This site on a nucleoplasmin-like domain-containing protein from flowering plants (Mesangiospermae) poses a mixed chemical problem. Hydrophobic side chains on its strands and a neighbouring helix lie among acidic loop residues, so a binder has to cover a greasy surface while leaving the carboxylates with water or hydrogen-bond partners.

Target sequence: MALPMEFWGVEVKAGQPLKVVPGEAKILHLSQASLGESKNSKSSDSVPLFVNFDGQKLVLGTLSPDKFPQLAFDLVFEKEFELSHNWKHGSVFFCGYMTVVQEGYPFAQIYILMEFIHQLDILCAWT

Starting nanobody (VHH): QVQLQESGGGLVQPGGSLRLSCAASGFAFILYIMSWVRQAPGEGREWVSSILNSGSSTYYADSVKGRFTIARDNVKNTLYLLMDSLKSDDTAVYYCARVSLSRGEFASWGQGTQVTVSS

Modelled complex:
Amino acid sequence: MALPMEFWGVEVKAGQPLKVVPGEAKILHLSQASLGESKNSKSSDSVPLFVNFDGQKLVLGTLSPDKFPQLAFDLVFEKEFELSHNWKHGSVFFCGYMTVVQEGYPFAQIYILMEFIHQLDILCAWT
Amino acid sequence: QVQLQESGGGLVQPGGSLRLSCAASGFAFILYIMSWVRQAPGEGREWVSSILNSGSSTYYADSVKGRFTIARDNVKNTLYLLMDSLKSDDTAVYYCARVSLSRGEFASWGQGTQVTVSS
């Protein structure tokens, strides 16, 4: 028994918050964020990542070219959320996957899909 | 650090009701699916109920459907389990758990609260 699963990825530009809507009866697993290619970035840059969800704005983590050019997440969203950052030297790329939530114990099914996905390379753009 | 603290358990007669609470701190509560899991003496853990981040969808084990209600307050960072029509089979330690899809549903959980249903 295989559940539908979609790879998902978006580019978020500085000062351009991006709304993401998982879709009816779907959840989105946010799995990774990565810095895109940059001109003139410094190794000491600090790039806080923000999410706005259900009326709350939260910091997801902080990227830096030198130490943390990418970060992994284990976050799930069932409703629209908004991603943003203020890094002026390039974009931040977010990736993950979406799946349909079914009746019964949906999280055991999602966990099985997660194990299946680990056999596939999920790439955020690093260009 | 993640902290989950359950409360509201106790001794109750069959047919009775209880309301469990779980206070969460040390993480962004609204960003996580939350669950209740229970463990009877000498038994493995049993999933009871889950609720999505915003509270938009709720899920229940067949053994508790129609009797238990899960809820969350994302302002107070608190998870609830309203238990009605309690039976002796519901006797267990109830744990509040933060769901992790990469590590399984038991990656973070509290100390538990005892619920005892007996006449």
């Amino acid at each position: 028994m295989a559940l539908p699963m979609e790879f998902w990825g978006v580019e978020v530009k500085a000062g351009q918050p991006l709304k993401v809507v998982p879709g009816e009866a779907k959840i989105l697993h946010l799995s990774q964020a990565s810095l895109g290619e940059s001109k003139n970035s410094k190794s000491s840059d600090s790039v806080p990542l923000f999410v706005n969800f259900d009326g709350q704005k939260l910091v997801l983590g902080t990227l830096s070219p030198d130490k943390f050019p990418q970060l992994a997440f284990d976050l799930v969203f069932e409703k629209e959320f908004e991603l943003s950052h203020n890094w002026k030297h390039g974009s931040v790329f977010f990736c993950g996957y979406m799946t349909v939530v079914q009746e019964g114990y949906p999280f055991a099914q999602i966990y099985i899909l997660m194990e299946f996905i680990h056999q596939l390379d999920i790439l955020c753009a690093w260009t | 650090q993640v902290q989950l603290q359950e409360s509201g358990g106790g001794l109750v007669q069959p047919g009775g009701s209880l309301r469990l609470s779980c206070a969460a701190s040390g993480f962004a509560f609204i960003l996580y699916i939350m669950s209740w899991v229970r463990q009877a003496p000498g038994e493995g853990r049993e999933w009871v109920s889950s609720i999505l981040n915003s509270g938009s969808s709720t899920y229940y084990a067949d053994s508790v459907k129609g009797r238990f209600t899960i809820a969350r307050d994302n302002v107070k960072n608190t998870l609830y389990l309203l238990m009605d029509s309690l039976k002796s089979d519901d006797t267990a330690v109830y744990y509040c758990a933060r769901v992790s899809l990469s590590r399984g549903e038991f990656a973070s959980w509290g100390q538990g609260t005892q619920v005892t249903v007996s006449s």

All structures here are computed, and every outcome is a prediction drawn from a modelled interface, not a measurement. Numbering runs sequentially along each chain, without an antibody scheme, and mutations are always in the binder.

## Variant 1: L101->W/G104->A

In CDR3, L101 touches target H29, V76 and I110 and hydrogen-bonds through its backbone to target D74, while G104 only grazes target Y111. With both mutations the modelled interaction gets stronger, and they are carried forward.

W101 keeps the backbone bond, spreads across target I27, H29, V76, Y97, V101, P106 and F107, and hydrogen-bonds to Y97. A104 meets target I110 and L113. The broad indole and added methyl probably bury more hydrophobic surface, though their shares cannot be separated.

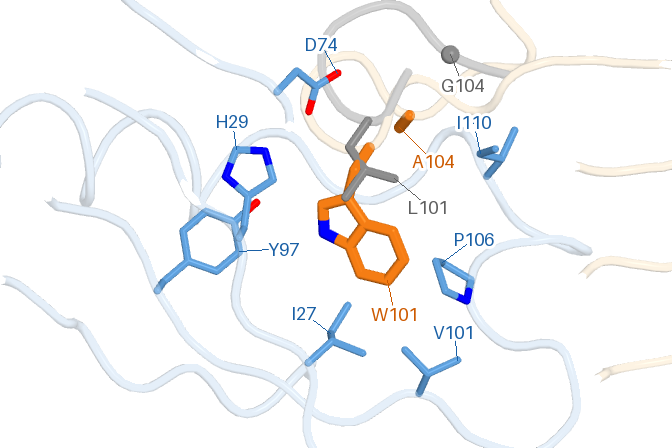
L101->W/G104->A near target I27, H29, Y97 and I110, with old side chains gray, new ones orange and target residues blue. These views use one predicted model apiece and draw its polar contacts as dashes; only those that persist from model to model count as bonds in the text.

## Variant 2: L52->F/Y59->H

In CDR2, L52 rests against target E78, and Y59 against target V101, G104 and F107. Replacing them strengthens the modelled interaction, giving a new best design so far.

F52 reaches target I27, V76 and F107 as well as E78, while H59 stays on F107 and hydrogen-bonds to target E103. Wider hydrophobic coverage, a polar partner for the acid, or both could explain the gain.

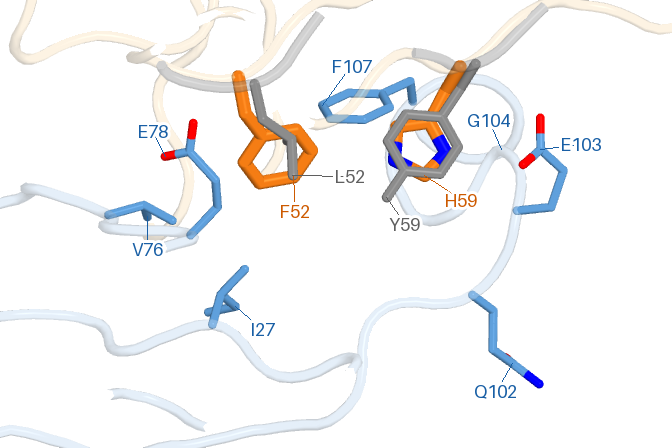
L52->F/Y59->H with target I27, V76, E78, E103 and F107.

## Variant 3: S102->Y

Binder S102 hydrogen-bonds to target D74 through both backbone and side chain. Tyrosine makes the modelled interaction weaker, so serine stays.

Y102 retains the backbone bond and lies against target D74 and D121, but the side-chain bond goes, as do backbone bonds elsewhere to target E78 and Q56. A ring beside carboxylates is probably a poor exchange for a well-placed hydroxyl.

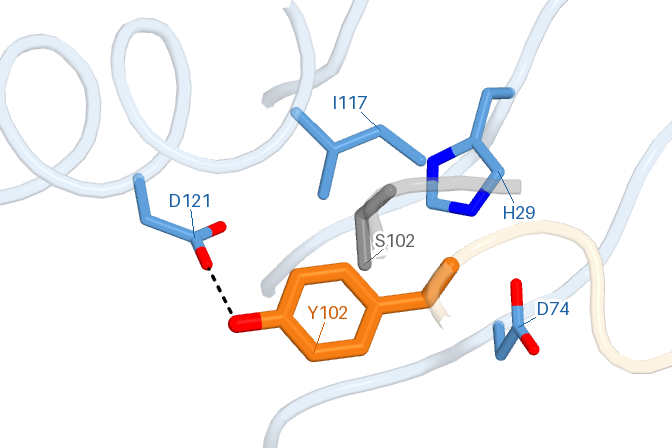
S102->Y with target H29, D74, I117 and D121.

## Variant 4: N53->P/W101->L

Binder N53 touches target F53 and hydrogen-bonds to target E78 and the V76 backbone. W101 covers target I27, H29, V76, P106 and F107. The modelled interaction becomes far weaker, and the pair is dropped.

The pose shifts. P53 keeps only the F53 contact, while L101 touches target H29, V76 and M114 and bonds to D74 through its backbone. The smaller side chain at 101 or the bonds lost at 53 could be responsible; this variant cannot distinguish them.

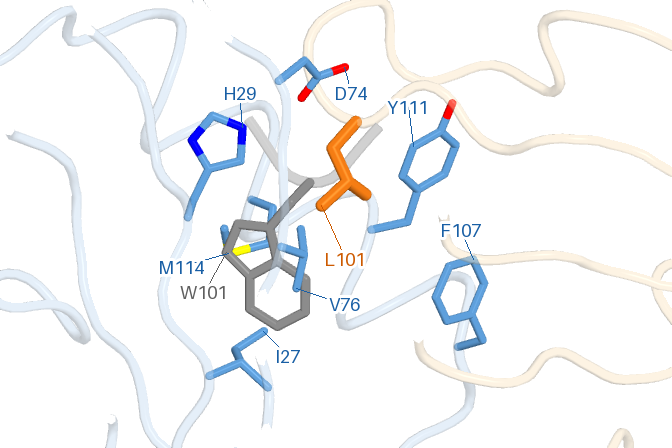
W101->L with target I27, H29, V76, F107 and M114.

## Variant 5: S57->I

S57 in CDR2 makes only glancing contact with target E78. Isoleucine yields a stronger modelled interaction and joins the best design so far.

I57 lies against target E78 and V101, plausibly covering the glutamate's carbon stem and the valine together. Binder S56 and H59 lose hydrogen bonds, but W101 regains its bond to target Y97, and CDR3 picks up target L113 and M114, so some benefit may be indirect.

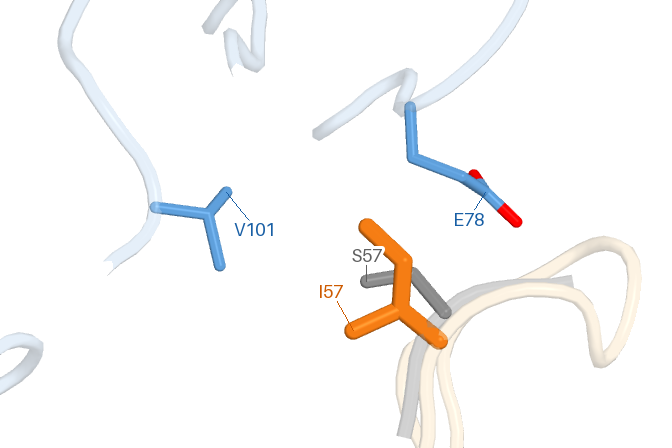
S57->I with target E78 and V101.

## Variant 6: S54->Y/A104->F

Binder S54 touches target F53 and bonds to target E78 through backbone and hydroxyl, while A104 sits against target I110 and M114. Here the modelled interaction weakens, and neither mutation is kept.

Y54 contacts target D54, E78 and K79 but lacks the side-chain bond. F104 leaves its helix partners for target Y105 and P106. Either ring may be too bulky to reproduce the small residue's fit.

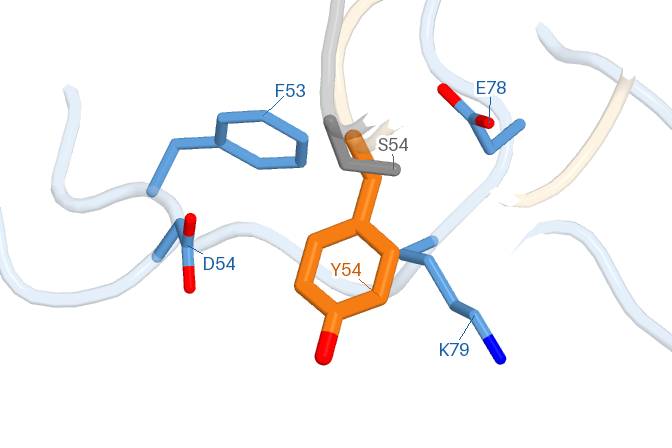
S54->Y with target F53, D54, E78 and K79.

## Variant 7: W101->M/S102->N

Binder W101 now touches target I27, H29, V76 and L113 and bonds to Y97 and D74. S102 also bonds to D74 and touches target I117. The modelled interaction is essentially unchanged, and the best design so far stands.

M101 contacts target H29 and F107 and loses the Y97 bond. N102 adds hydrogen bonds to target H29 and the F73 backbone, and both positions keep their backbone bonds to D74. The asparagine may offset the loss of the indole, or flexible methionine may be an adequate substitute here.

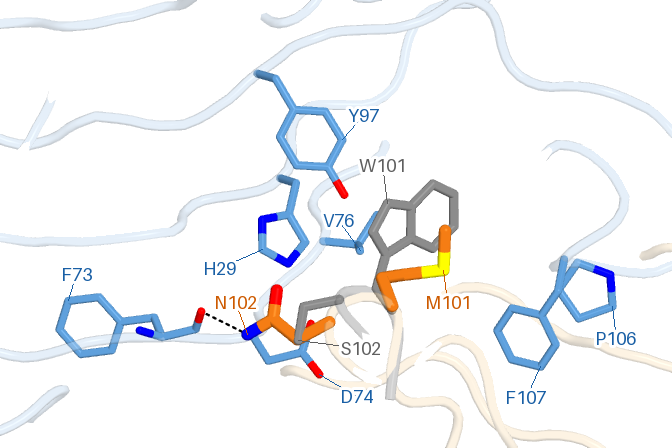
W101->M/S102->N with target H29, F73, D74, Y97 and F107.

## Variant 8: E105->S

E105 in CDR3 has no lasting contact with the target. Serine leaves the modelled interaction about as strong as before and is not adopted.

S105 finds no steady partner either, which suggests this charge matters little. CDR3 contacts with target L113 and M114 lapse without evident cost.

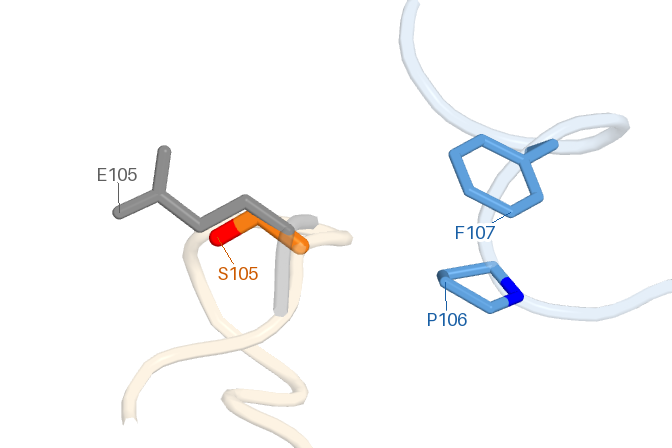
E105->S with target P106 and F107.

## Variant 9: F52->L/W101->L

Both positions return to their starting leucines. F52 spans target I27, V76 and E78, while W101 touches target I27, H29, V76 and L113. A much weaker modelled interaction results, so the aromatics stay.

L52 reaches only E78. L101 keeps H29 and V76 but loses the bonds to target D74 and Y97. Neither touches I27, suggesting that leucines are too small to cover this patch.

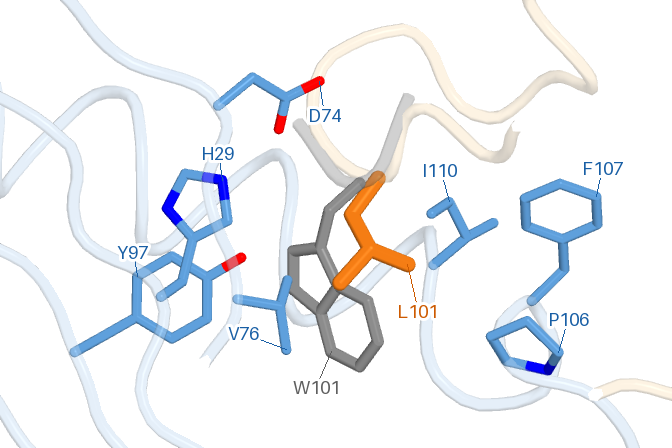
W101->L with target H29, D74, V76 and Y97.

## Variant 10: I30->L/F52->H/W101->L

I30 in CDR1 touches target F53 and Q56, while F52 and W101 share target I27 and V76 among their partners. The modelled interaction weakens sharply, and all three mutations are discarded.

L30 adds target L58, H52 keeps I27 and E78, and L101 meets target H29, P106 and F107 without tryptophan's hydrogen bonds. Both 52 and 101 let go of V76, so poorer coverage of that strand is a likely contributor.

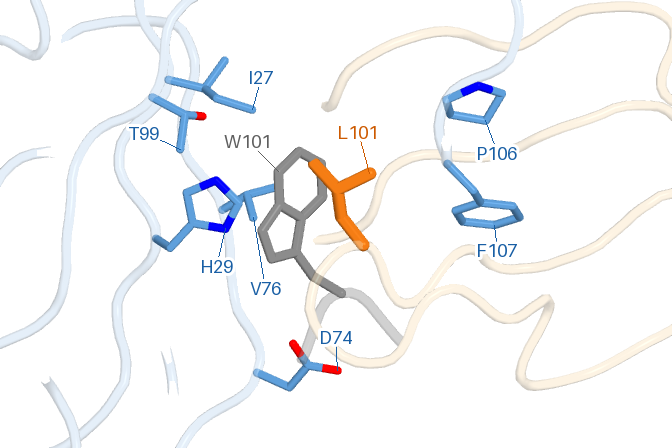
W101->L with target I27, H29, V76, P106 and F107.

## Variant 11: S54->G/W101->I/A104->G

Binder S54 bonds to target E78, W101 lies over target I27, H29 and V76 and bonds to Y97, and A104 touches target I110 and M114. Shrinking all three makes the modelled interaction far weaker, and the variant is set aside.

G54 retains only its backbone bond to E78. I101 holds target D74, V76, I110 and L113 but misses I27, H29 and Y97, and G104 merely brushes the helix. Lost contact and the flexibility of glycine may both contribute.

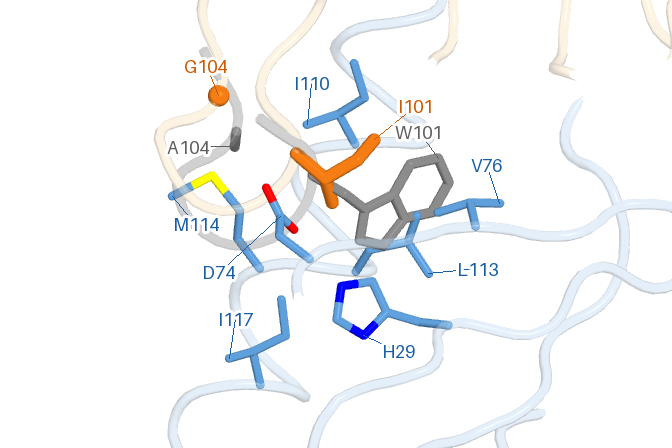
W101->I/A104->G with target H29, V76, I110, L113 and M114.

## Variant 12: S50->R/N53->P/V99->I

Binder S50 has no stable target partner, N53 touches target F53 and bonds to V76 and E78, and V99 just skims target I110. The modelled interaction gets stronger, and all three mutations enter the best design so far.

R50 hydrogen-bonds to the backbone of target Q102 and P106 and leans on P106. I99 meets target F107, while P53 keeps only F53. Arginine's long reach to the loop carbonyls and isoleucine's extra carbon plausibly outweigh the lost bonds. Proline is tolerated here, which points toward W101->L as the larger problem in variant 4.

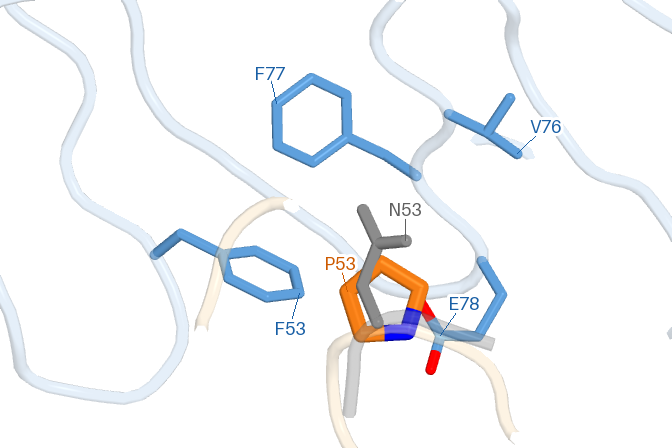
N53->P with target F53, V76, F77 and E78.

## Variant 13: I99->P

I99, at the start of CDR3, rests on target F107. With proline the modelled interaction is far weaker, so isoleucine remains.

P99 makes no persistent contact, and binder R50 loses its bond to target Q102. Besides removing a hydrophobic contact, proline restricts the backbone and lacks an amide hydrogen, which may distort the base of the loop.

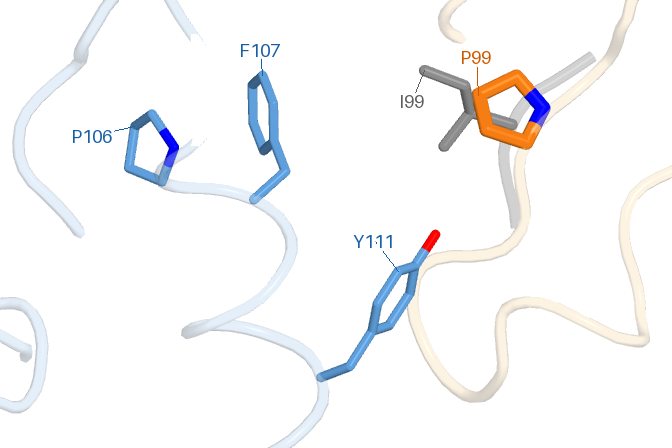
I99->P with target P106, F107 and Y111.

## Variant 14: Y32->F

Y32 in CDR1 lies against target L75. Removing its hydroxyl makes no appreciable difference to the modelled interaction, and tyrosine is retained.

F32 touches the same leucine, so the ring appears to supply what this contact needs.

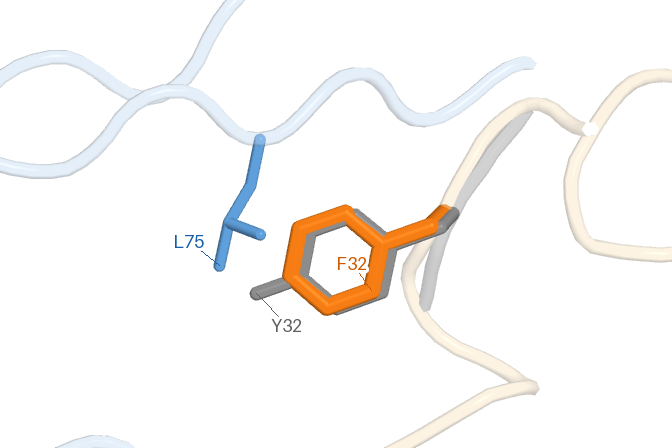
Y32->F with target L75.

## Variant 15: L31->I/S54->Y/W101->M

Binder L31 touches target L75 and F77, and S54 touches target F53 and K79 and bonds to E78. W101 covers target I27, H29, V76 and I110 and bonds to Y97 and D74. The modelled interaction gets much weaker, and nothing is carried forward.

I31 trades F77 for target L58, and Y54 gains contacts but loses the side-chain bond to E78. M101 gains target F107 but gives up I27 and Y97. The losses probably add up, and unlike in variant 7, methionine has no N102 beside it.

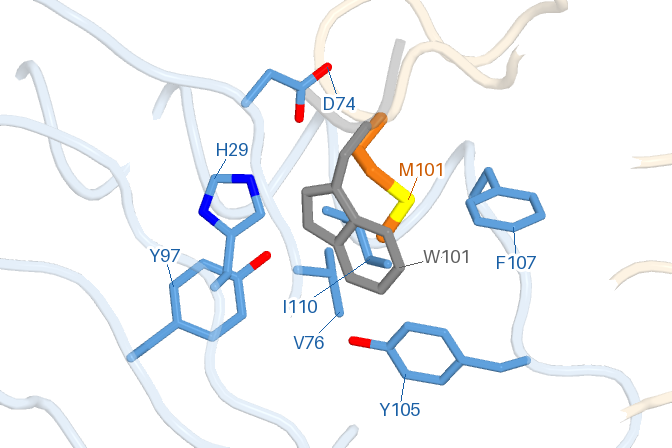
W101->M with target H29, V76, Y97, F107 and I110.

## Variant 16: R50->F/W101->A

Binder R50 bonds to the backbone of target Q102 and P106, while W101 occupies the patch around target I27, H29, V76 and Y97. This pair greatly weakens the modelled interaction and is rejected.

F50 still touches P106, but its ring cannot donate arginine's hydrogen bonds. A101 keeps only the backbone bond to target D74. Both the released loop and the vacated patch are likely to cost something.

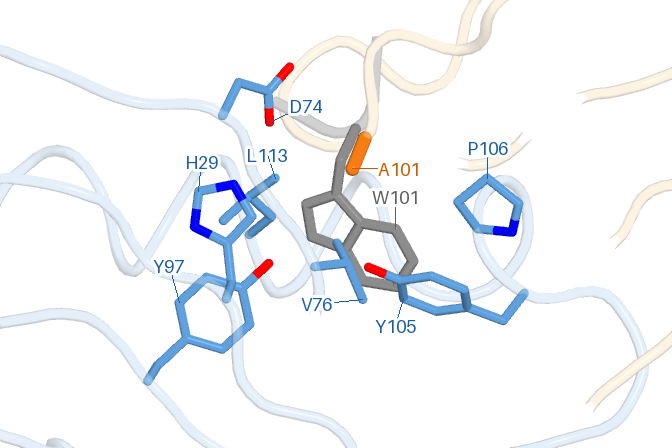
W101->A with target H29, D74, V76 and Y97.

## Variant 17: L31->F/P53->K

Binder L31 nestles against target L75 and F77, and P53 against target F53. The modelled interaction comes out far weaker, leaving the best design so far unchanged.

The variant cannot be placed reliably on the target, so contacts cannot explain the result. Crowding by the ring, or a charge beside a hydrophobic surface, is only a conjecture.

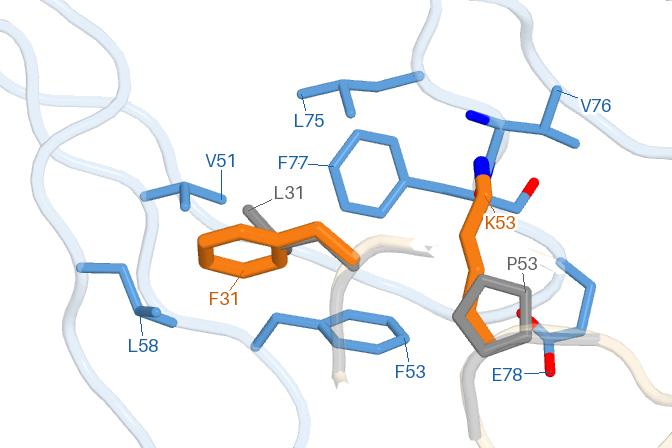
L31->F/P53->K laid onto the earlier design's pose, with target F53, L58, L75 and F77.

## The resulting design

The best design overall is variant 12, which carries S50->R/L52->F/N53->P/S57->I/Y59->H/V99->I/L101->W/G104->A. Its modelled interaction is far stronger than the starting nanobody's, and its interface is predicted with confidence.

Final sequence: QVQLQESGGGLVQPGGSLRLSCAASGFAFILYIMSWVRQAPGEGREWVSRIFPSGSITHYADSVKGRFTIARDNVKNTLYLLMDSLKSDDTAVYYCARISWSRAEFASWGQGTQVTVSS

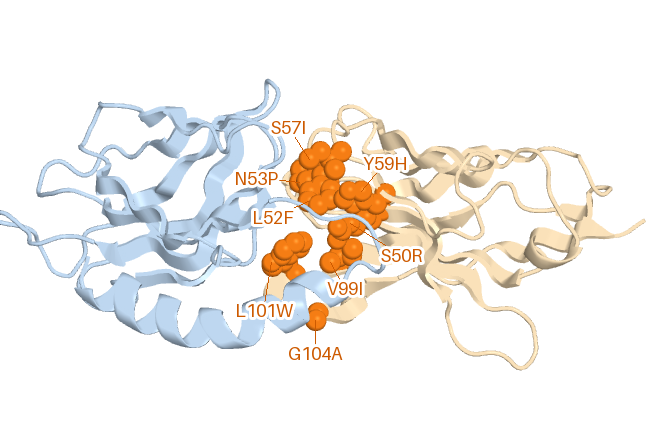
The final complex, with the target pale blue, the binder pale orange and side chains that differ from the start as orange spheres.

## What this target wants

The predictions favor aromatics at binder positions 52 and 101 over target I27 and V76, with W101 also reaching target H29 and Y97. Position 101 is never mutated alone, but every variant that removes the tryptophan has a far weaker modelled interaction, except methionine paired with N102. Around this core they favor hydrophobic side chains: I57 against target V101 and the stem of E78, and I99 against target F107, each supported by a single mutation. CDR1 covers target F53, L75 and F77, with either tyrosine or phenylalanine serving at 32.

At the polar edges, the predictions favor small hydrogen-bonding residues, with S54 facing target E78 and serine, or possibly asparagine, at 102 facing target D74. R50 supplies a long donor to the target's loop backbone, although it, P53, H59 and A104 arrive only alongside other mutations.

They disfavor proline at 99 and tyrosine at 102. On the less direct evidence of combined mutations, they also disfavor leucine, isoleucine or alanine at 101, tyrosine at 54, and F31 together with K53. Added bulk appears most useful where it covers hydrophobic surface, and least useful where it replaces a serine already bonded to a carboxylate.